# Tuning a minibinder against a plant leucine-rich repeat protein

The target is a leucine-rich repeat protein from the plant order Malvales, possibly a single domain of it: MNGEIVRALNSIFQQWDVQAVDSWNTTGDPCSGSALSQDDSVFEDPSNNPAIRCDCSFNASTVCHITRLRIEGLDKRGELPEELLDLPYLTFLKIDLNFFSGPLPAFIGNMSRLGLLSVAHNIFHGSIPQELGNLKELYLLSFGNNNFSGTLPPELGSLVKLQQM

The starting binder has 71 residues: DNNFDAMIYRKDGDVHLYIKLPDGTELFYNLSKPIDETVKVGKSKVAVYREDGKVHFIITLPDGTIKAFTL

The site centres on the target's short strand from Leu140 to Ser142, the long loop that follows, and a small helix from Pro154 to Gly157. The binder's first strand forms backbone hydrogen bonds along the target from Tyr139 to Gly144, while its seventh strand bonds to Gly150 and Leu152. Every structure here, and every gain, loss or lack of change, is a computed estimate rather than a measurement.

Each candidate is made from the running best and compared with it. All substitutions are in the binder, and residues numbered above 100 belong to the target.

## Candidate 1: phenylalanine 69 to leucine

Phe69, on the binder's seventh strand, rests against the target's Phe143, Phe148, Ser149 and Leu152. What happens when it becomes leucine?

Result: a large predicted loss, and the starting design stays. No reliable bound arrangement emerges. Leucine is hydrophobic too, but it probably cannot replace a flat ring among the target's aromatic side chains.

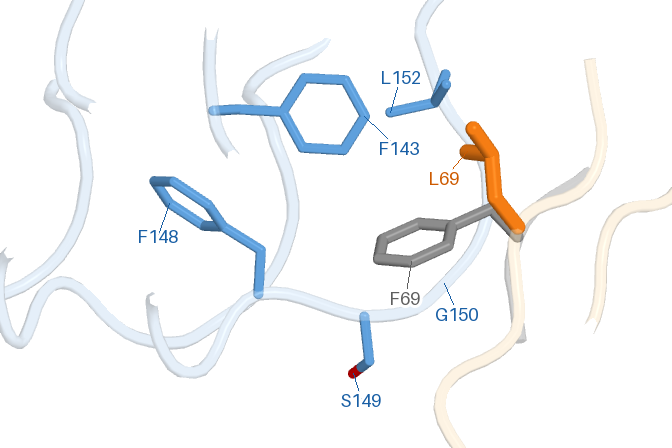
Phenylalanine 69 to leucine, laid onto the earlier design's pose near Phe143, Phe148 and Leu152, with the old side chain gray, the new one orange and target residues blue. Each close-up shows one of several predicted models, with close polar atoms joined by dashes; the text goes by what most predictions agree on, which may be fewer bonds.

## Candidate 2: isoleucine 8 to leucine, phenylalanine 57 to lysine

Ile8, on the first strand, bonds to the backbone of the target's Leu141 and touches Phe143. Phe57, on the sixth, contacts Phe143 and Leu152. How does the binder fare with leucine and lysine in their places?

Result: the modelled interaction gets much weaker, and both substitutions are dropped. The binder's placement becomes uncertain. A charge against this oily patch is a plausible cause, but the reshaped side chain at position 8 could also matter.

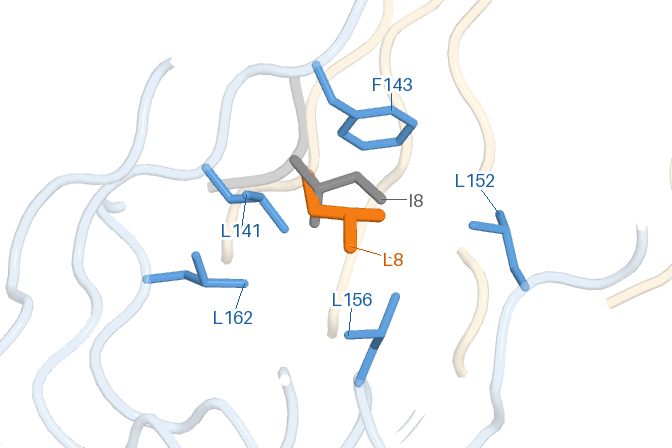
Isoleucine 8 to leucine, with the target's Leu141, Phe143 and Leu152.

## Candidate 3: leucine 31 to methionine

Leu31 sits in a binder loop and only grazes the target's Val160 and Gln164. Does the more flexible methionine make a difference?

Result: the prediction is essentially unchanged, so leucine stays. Met31 finds no lasting contact, and the binder's Ser32 loses its hydrogen bond to Gln163. This edge of the interface seems to contribute little.

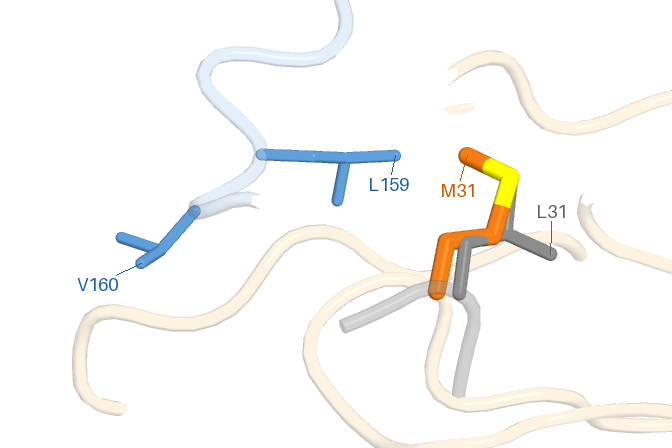
Leucine 31 to methionine, beside the target's Leu159 and Val160.

## Candidate 4: phenylalanine 69 to tyrosine

Tyrosine adds a hydroxyl to the ring that meets the target's Phe143, Phe148, Ser149 and Leu152. How does the site respond?

Result: no appreciable predicted change, and Phe69 is retained. Tyr69 packs steadily only against Phe143, and the bond from Ser32 to Gln163 disappears. The shorter contact list does not explain the tie, though keeping a six-membered aromatic ring may be enough.

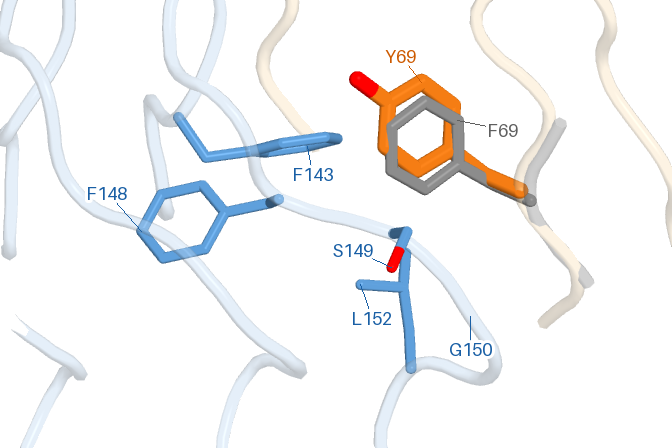
Phenylalanine 69 to tyrosine, among the target's Phe143, Phe148, Ser149 and Leu152.

## Candidate 5: arginine 50 to leucine

Arg50, on the binder's fifth strand, leans on the target's Gln164. What does a shorter, uncharged leucine do here?

Result: the modelled interaction holds level, and the running best is unchanged. Leu50 makes no consistent contact with the target, which suggests that the arginine's contact is dispensable.

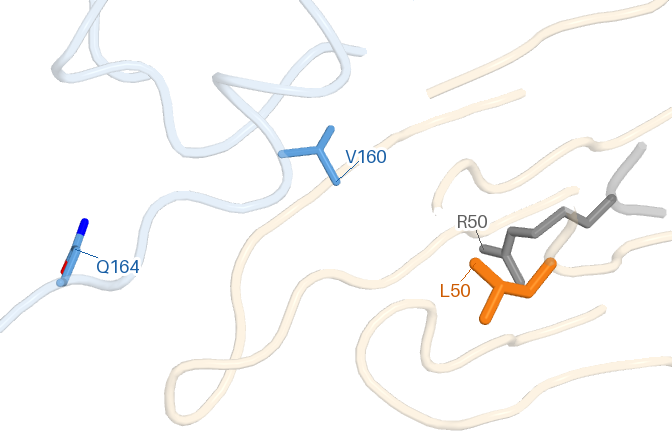
Arginine 50 to leucine, near the target's Val160 and Gln164.

## Candidate 6: valine 55 to asparagine

Val55, on the sixth strand, just brushes the target's Val160. What follows from making it a polar asparagine?

Result: a large predicted loss, so valine remains. The binder no longer has a dependable docked position. So faint a contact does not explain this. Valine suits strands much better than asparagine does, and it may be supporting the binder's own fold.

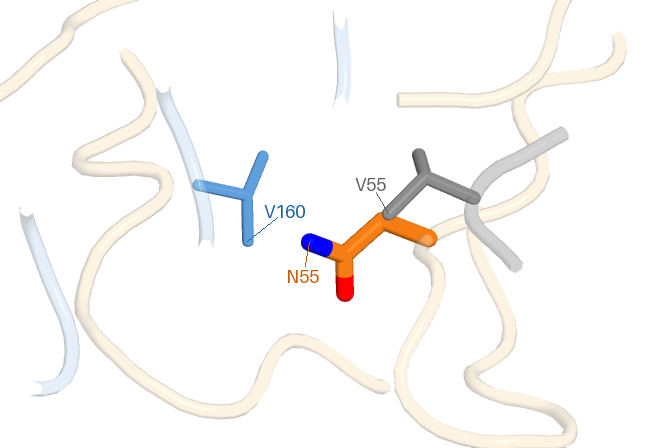
Valine 55 to asparagine, opposite the target's Val160.

## Candidate 7: alanine 6 to isoleucine, glycine 53 to tyrosine

Ala6, on the first strand, bonds to the backbones of the target's Phe143 and Gly144 and touches Phe143. Gly53, in a loop, has marginal contact with Lys161. What do larger side chains at both positions bring?

Result: the modelled interaction gets stronger, and this becomes the running best. Ile6 keeps the backbone bond to Phe143 and packs against both Phe143 and Gly144, while Tyr53 only skims Gln164. Elsewhere, the binder's Arg10 gains a hydrogen bond to the Glu155 backbone, Val15 moves its contact from Val160 to Gly157, and Ser32 touches Gln163 without bonding to it.

Fuller packing by a strand-friendly residue at position 6 is a reasonable explanation, but neither substitution is tested alone.

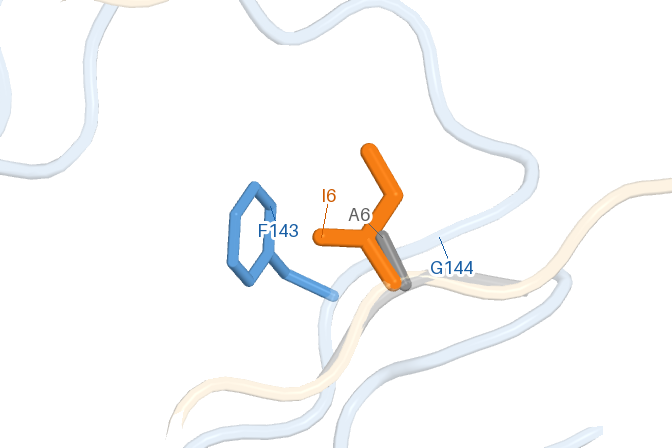
Alanine 6 to isoleucine, against the target's Phe143 and Gly144.

## Candidate 8: lysine 33 to glutamate, proline 34 to alanine

Lys33 and Pro34 are neighbours in a binder loop, each hardly reaching the target's Gln163. Does it matter if the charge is reversed and the rigid proline becomes alanine?

Result: the pair is neutral in the prediction and is not carried forward. Neither new residue holds a contact with the target, so these positions probably lie too far out to matter much.

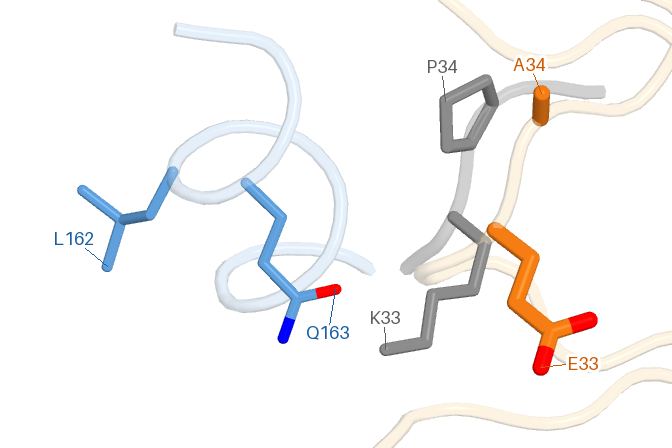
Lysine 33 to glutamate and proline 34 to alanine, near the target's Leu162 and Gln163.

## Candidate 9: valine 15 to tryptophan

Val15, on the second strand, now sits against Gly157 in the target's helix. How does the much bulkier tryptophan fare?

Result: a predicted gain, and Trp15 joins the running best. It packs against Tyr139, Leu156 and Gly157 and hydrogen-bonds to the backbone of Glu155. Arg10 gives up its own bond to that backbone, and Ser32 loses touch with Gln163.

Tryptophan offers a broad hydrophobic face and a ring NH that can donate a hydrogen bond. Together they probably let it span the space from Tyr139 to the helix, which valine is too short to do.

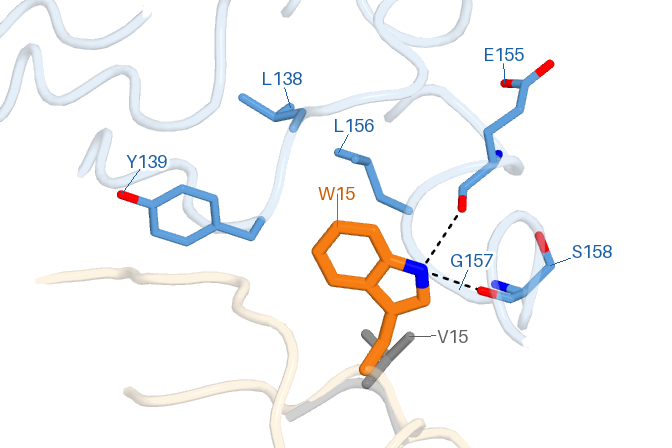
Valine 15 to tryptophan, with the target's Tyr139, Glu155, Leu156 and Gly157.

## Candidate 10: phenylalanine 69 to tryptophan

Phe69 still lies against the target's Phe143, Phe148, Ser149 and Leu152. What is the effect of tryptophan's double ring here?

Result: the modelled interaction weakens sharply, and the substitution is discarded. The binder shifts, with Trp69 touching Phe143, Thr151 and Leu152. Asp5 gains packing against His121 and Trp15 picks up Leu159, but Phe4 loses its packing against Gly144 and Asn145, and Ile6 comes off Gly144. The larger ring apparently cannot fit without disturbing distant contacts.

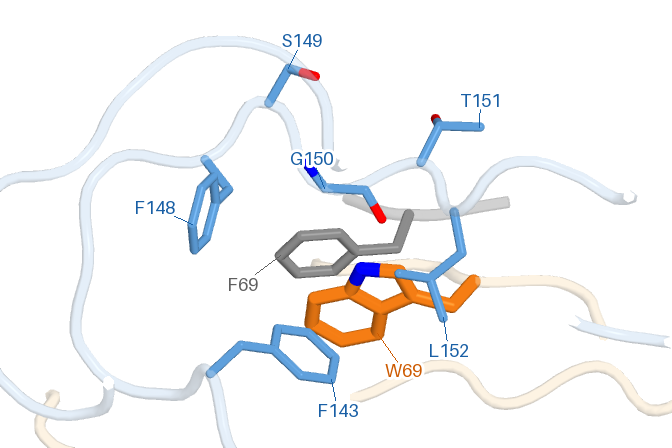
Phenylalanine 69 to tryptophan, among the target's Phe143, Phe148, Thr151 and Leu152.

## Candidate 11: isoleucine 6 to leucine

Ile6 meets the target's Phe143 and Gly144 through both packing and backbone bonds. Does its isomer leucine behave differently?

Result: the two come out about even in the prediction, and isoleucine stays. Leu6 keeps the backbone bonds and the contact with Phe143, but no longer packs against Gly144. The exact branching seems unimportant here.

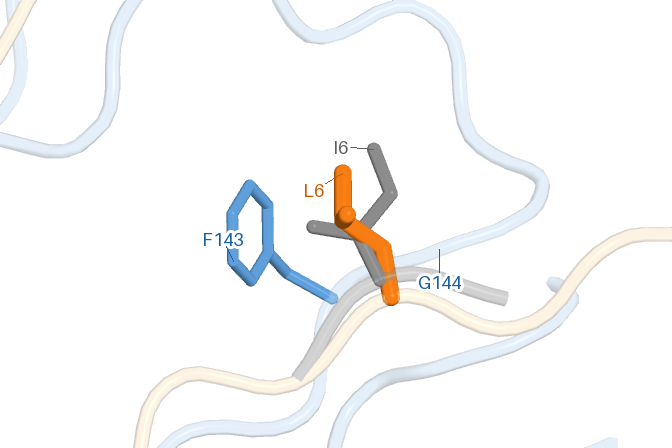
Isoleucine 6 to leucine, beside the target's Phe143 and Gly144.

## Candidate 12: phenylalanine 4 to tyrosine

Phe4, in the loop before the first strand, covers the target's Gly144 and Asn145 and forms a backbone bond with Asn145. What does an added hydroxyl change?

Result: the modelled interaction strengthens, making this the new running best. Tyr4 preserves the packing, still bonds to Asn145 through its backbone, and adds side-chain hydrogen bonds to the backbones of Asn145 and Asn146. Loops often leave backbone groups free, and the hydroxyl likely gives them a partner without displacing the ring.

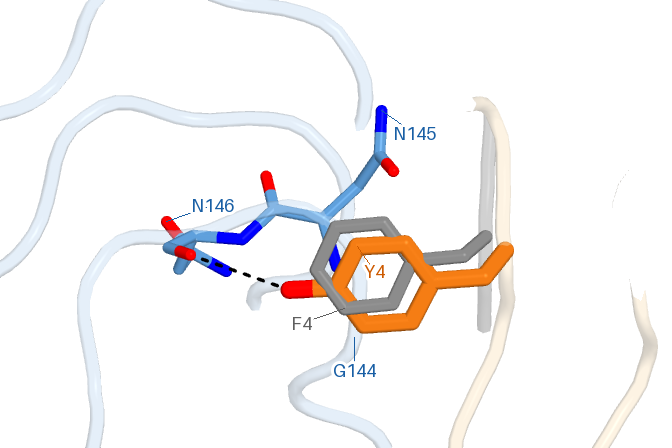
Phenylalanine 4 to tyrosine, along the target's Gly144, Asn145 and Asn146.

## Candidate 13: isoleucine 6 to valine

Ile6 bonds to the target's Phe143 backbone and packs against Phe143 and Gly144. What happens with valine, one carbon smaller?

Result: neither a gain nor a loss is predicted, and Ile6 is kept. Val6 makes the same contacts, although Tyr4 loses the bond from its backbone to Asn145. Position 6 appears to accept a range of branched hydrophobic residues.

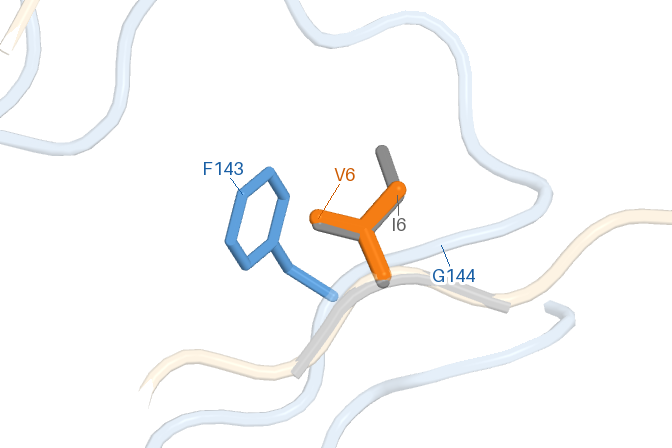
Isoleucine 6 to valine, next to the target's Phe143 and Gly144.

## Candidate 14: serine 32 to threonine

Ser32, in a binder loop, by now has no persistent contact with the target. Does threonine's extra methyl group alter anything?

Result: the modelled interaction stays much the same, and serine remains. Thr32 does reach the target's Leu159, but a small contact at the rim seems to count for little.

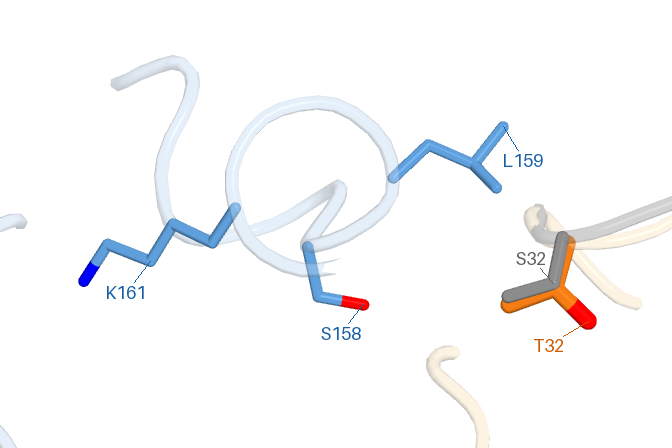
Serine 32 to threonine, near the target's Ser158, Leu159 and Lys161.

## Candidate 15: isoleucine 8 to tryptophan, tryptophan 15 to methionine

Ile8 bonds to the target's Leu141 backbone and touches Phe143. Trp15 contacts Tyr139, Leu156 and Gly157 and bonds to the Glu155 backbone. What comes of placing tryptophan at position 8 and methionine at 15?

Result: a large predicted loss, and neither substitution is kept. No trustworthy complex is found. Trp8 may crowd the space beside Phe143, and Met15 lacks tryptophan's broad ring and NH donor. Either or both could be responsible.

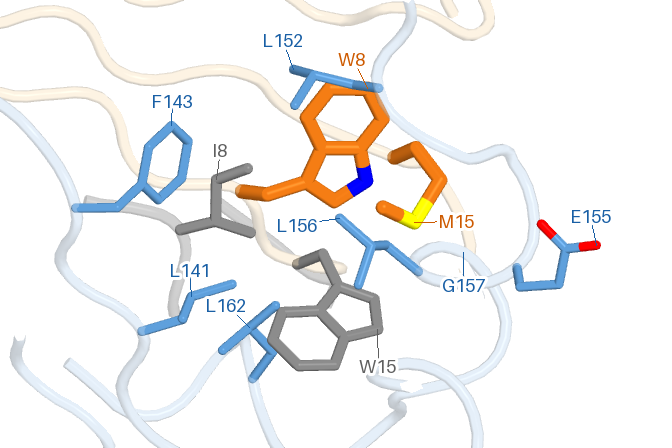
Isoleucine 8 to tryptophan and tryptophan 15 to methionine, with the target's Leu141, Phe143, Glu155, Leu156 and Gly157.

## Candidate 16: phenylalanine 69 to isoleucine

Phe69 contacts the target's Phe143, Phe148, Ser149 and Leu152 from a strand, a setting that generally suits isoleucine. How does isoleucine compare?

Result: the modelled interaction is far weaker, so Phe69 stays. Ile69 reaches only Phe143 and Leu152, and the binder moves. Leu31 gains contact with Val160, but Ile8 leaves Phe143, and Tyr4 loses its backbone bond to Asn145 and its bond to Asn146. Taken with leucine, tyrosine and tryptophan, this suggests that the position needs the size and flatness of a single aromatic ring.

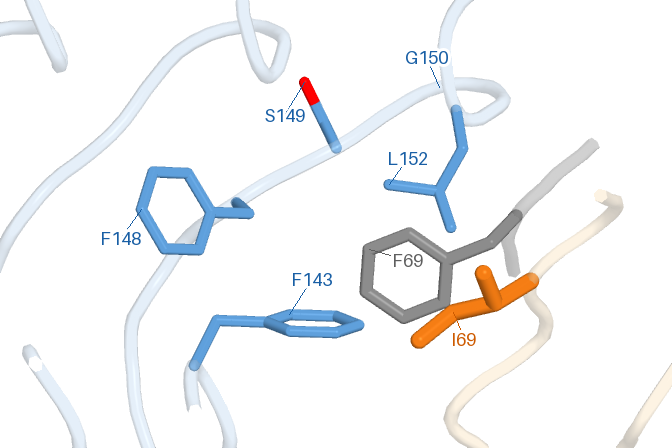
Phenylalanine 69 to isoleucine, facing the target's Phe143, Phe148, Ser149 and Leu152.

## Candidate 17: tyrosine 9 to leucine

Tyr9, on the first strand, lies against the target's Leu140. What does leucine do in its place?

Result: little difference is predicted, and tyrosine is retained. Leu9 also packs against Leu140, so a nonpolar contact seems sufficient, with or without a ring.

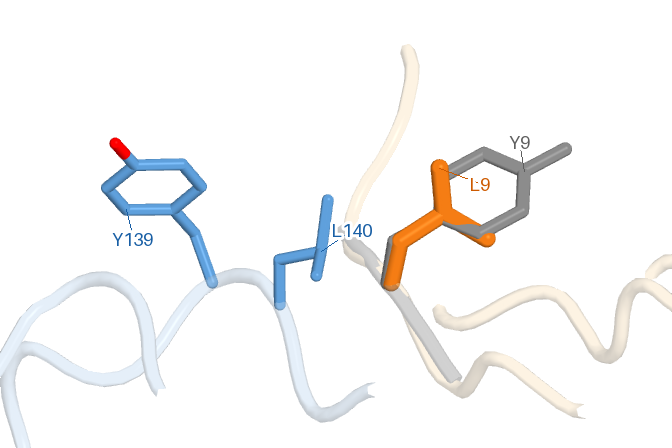
Tyrosine 9 to leucine, beside the target's Tyr139 and Leu140.

## The best design

Candidate 12 is the best overall, a large predicted gain over the start with a confidently modelled interface. It carries phenylalanine 4 to tyrosine, alanine 6 to isoleucine, valine 15 to tryptophan and glycine 53 to tyrosine.

Its sequence is: DNNYDIMIYRKDGDWHLYIKLPDGTELFYNLSKPIDETVKVGKSKVAVYREDYKVHFIITLPDGTIKAFTL

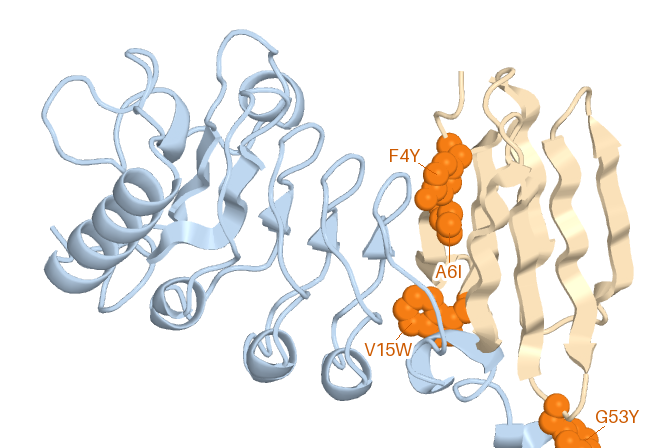
The whole final complex, with the target pale blue, the binder pale orange and the side chains that differ from the start as orange spheres.

## What this target wants from a binder

The predictions favor two strands anchored by backbone hydrogen bonds. Binder positions 6, 8 and 10 pair with the target's Phe143, Leu141 and Tyr139, while positions 68 and 70 pair with Gly150 and Leu152.

Around the target's Phe143 and Leu152, they favor well-fitted hydrophobic side chains. Position 69 needs a single aromatic ring, phenylalanine or tyrosine, whereas position 6 accepts isoleucine, leucine or valine. Ile8 and Phe57 are safest left alone, although they were changed only in paired substitutions.

The substitutions that give predicted gains on their own combine ring packing with hydrogen bonds to the target's backbone: tyrosine at position 4 for Asn145 and Asn146, and tryptophan at position 15 for Glu155. Position 9 takes tyrosine or leucine, and the changes tried at 31 to 34 and at 50 make little difference.

The predictions argue against leucine, isoleucine or tryptophan at position 69, and probably against a charge at 57. They also disfavor asparagine at 55, where even a residue that scarcely meets the target appears to matter.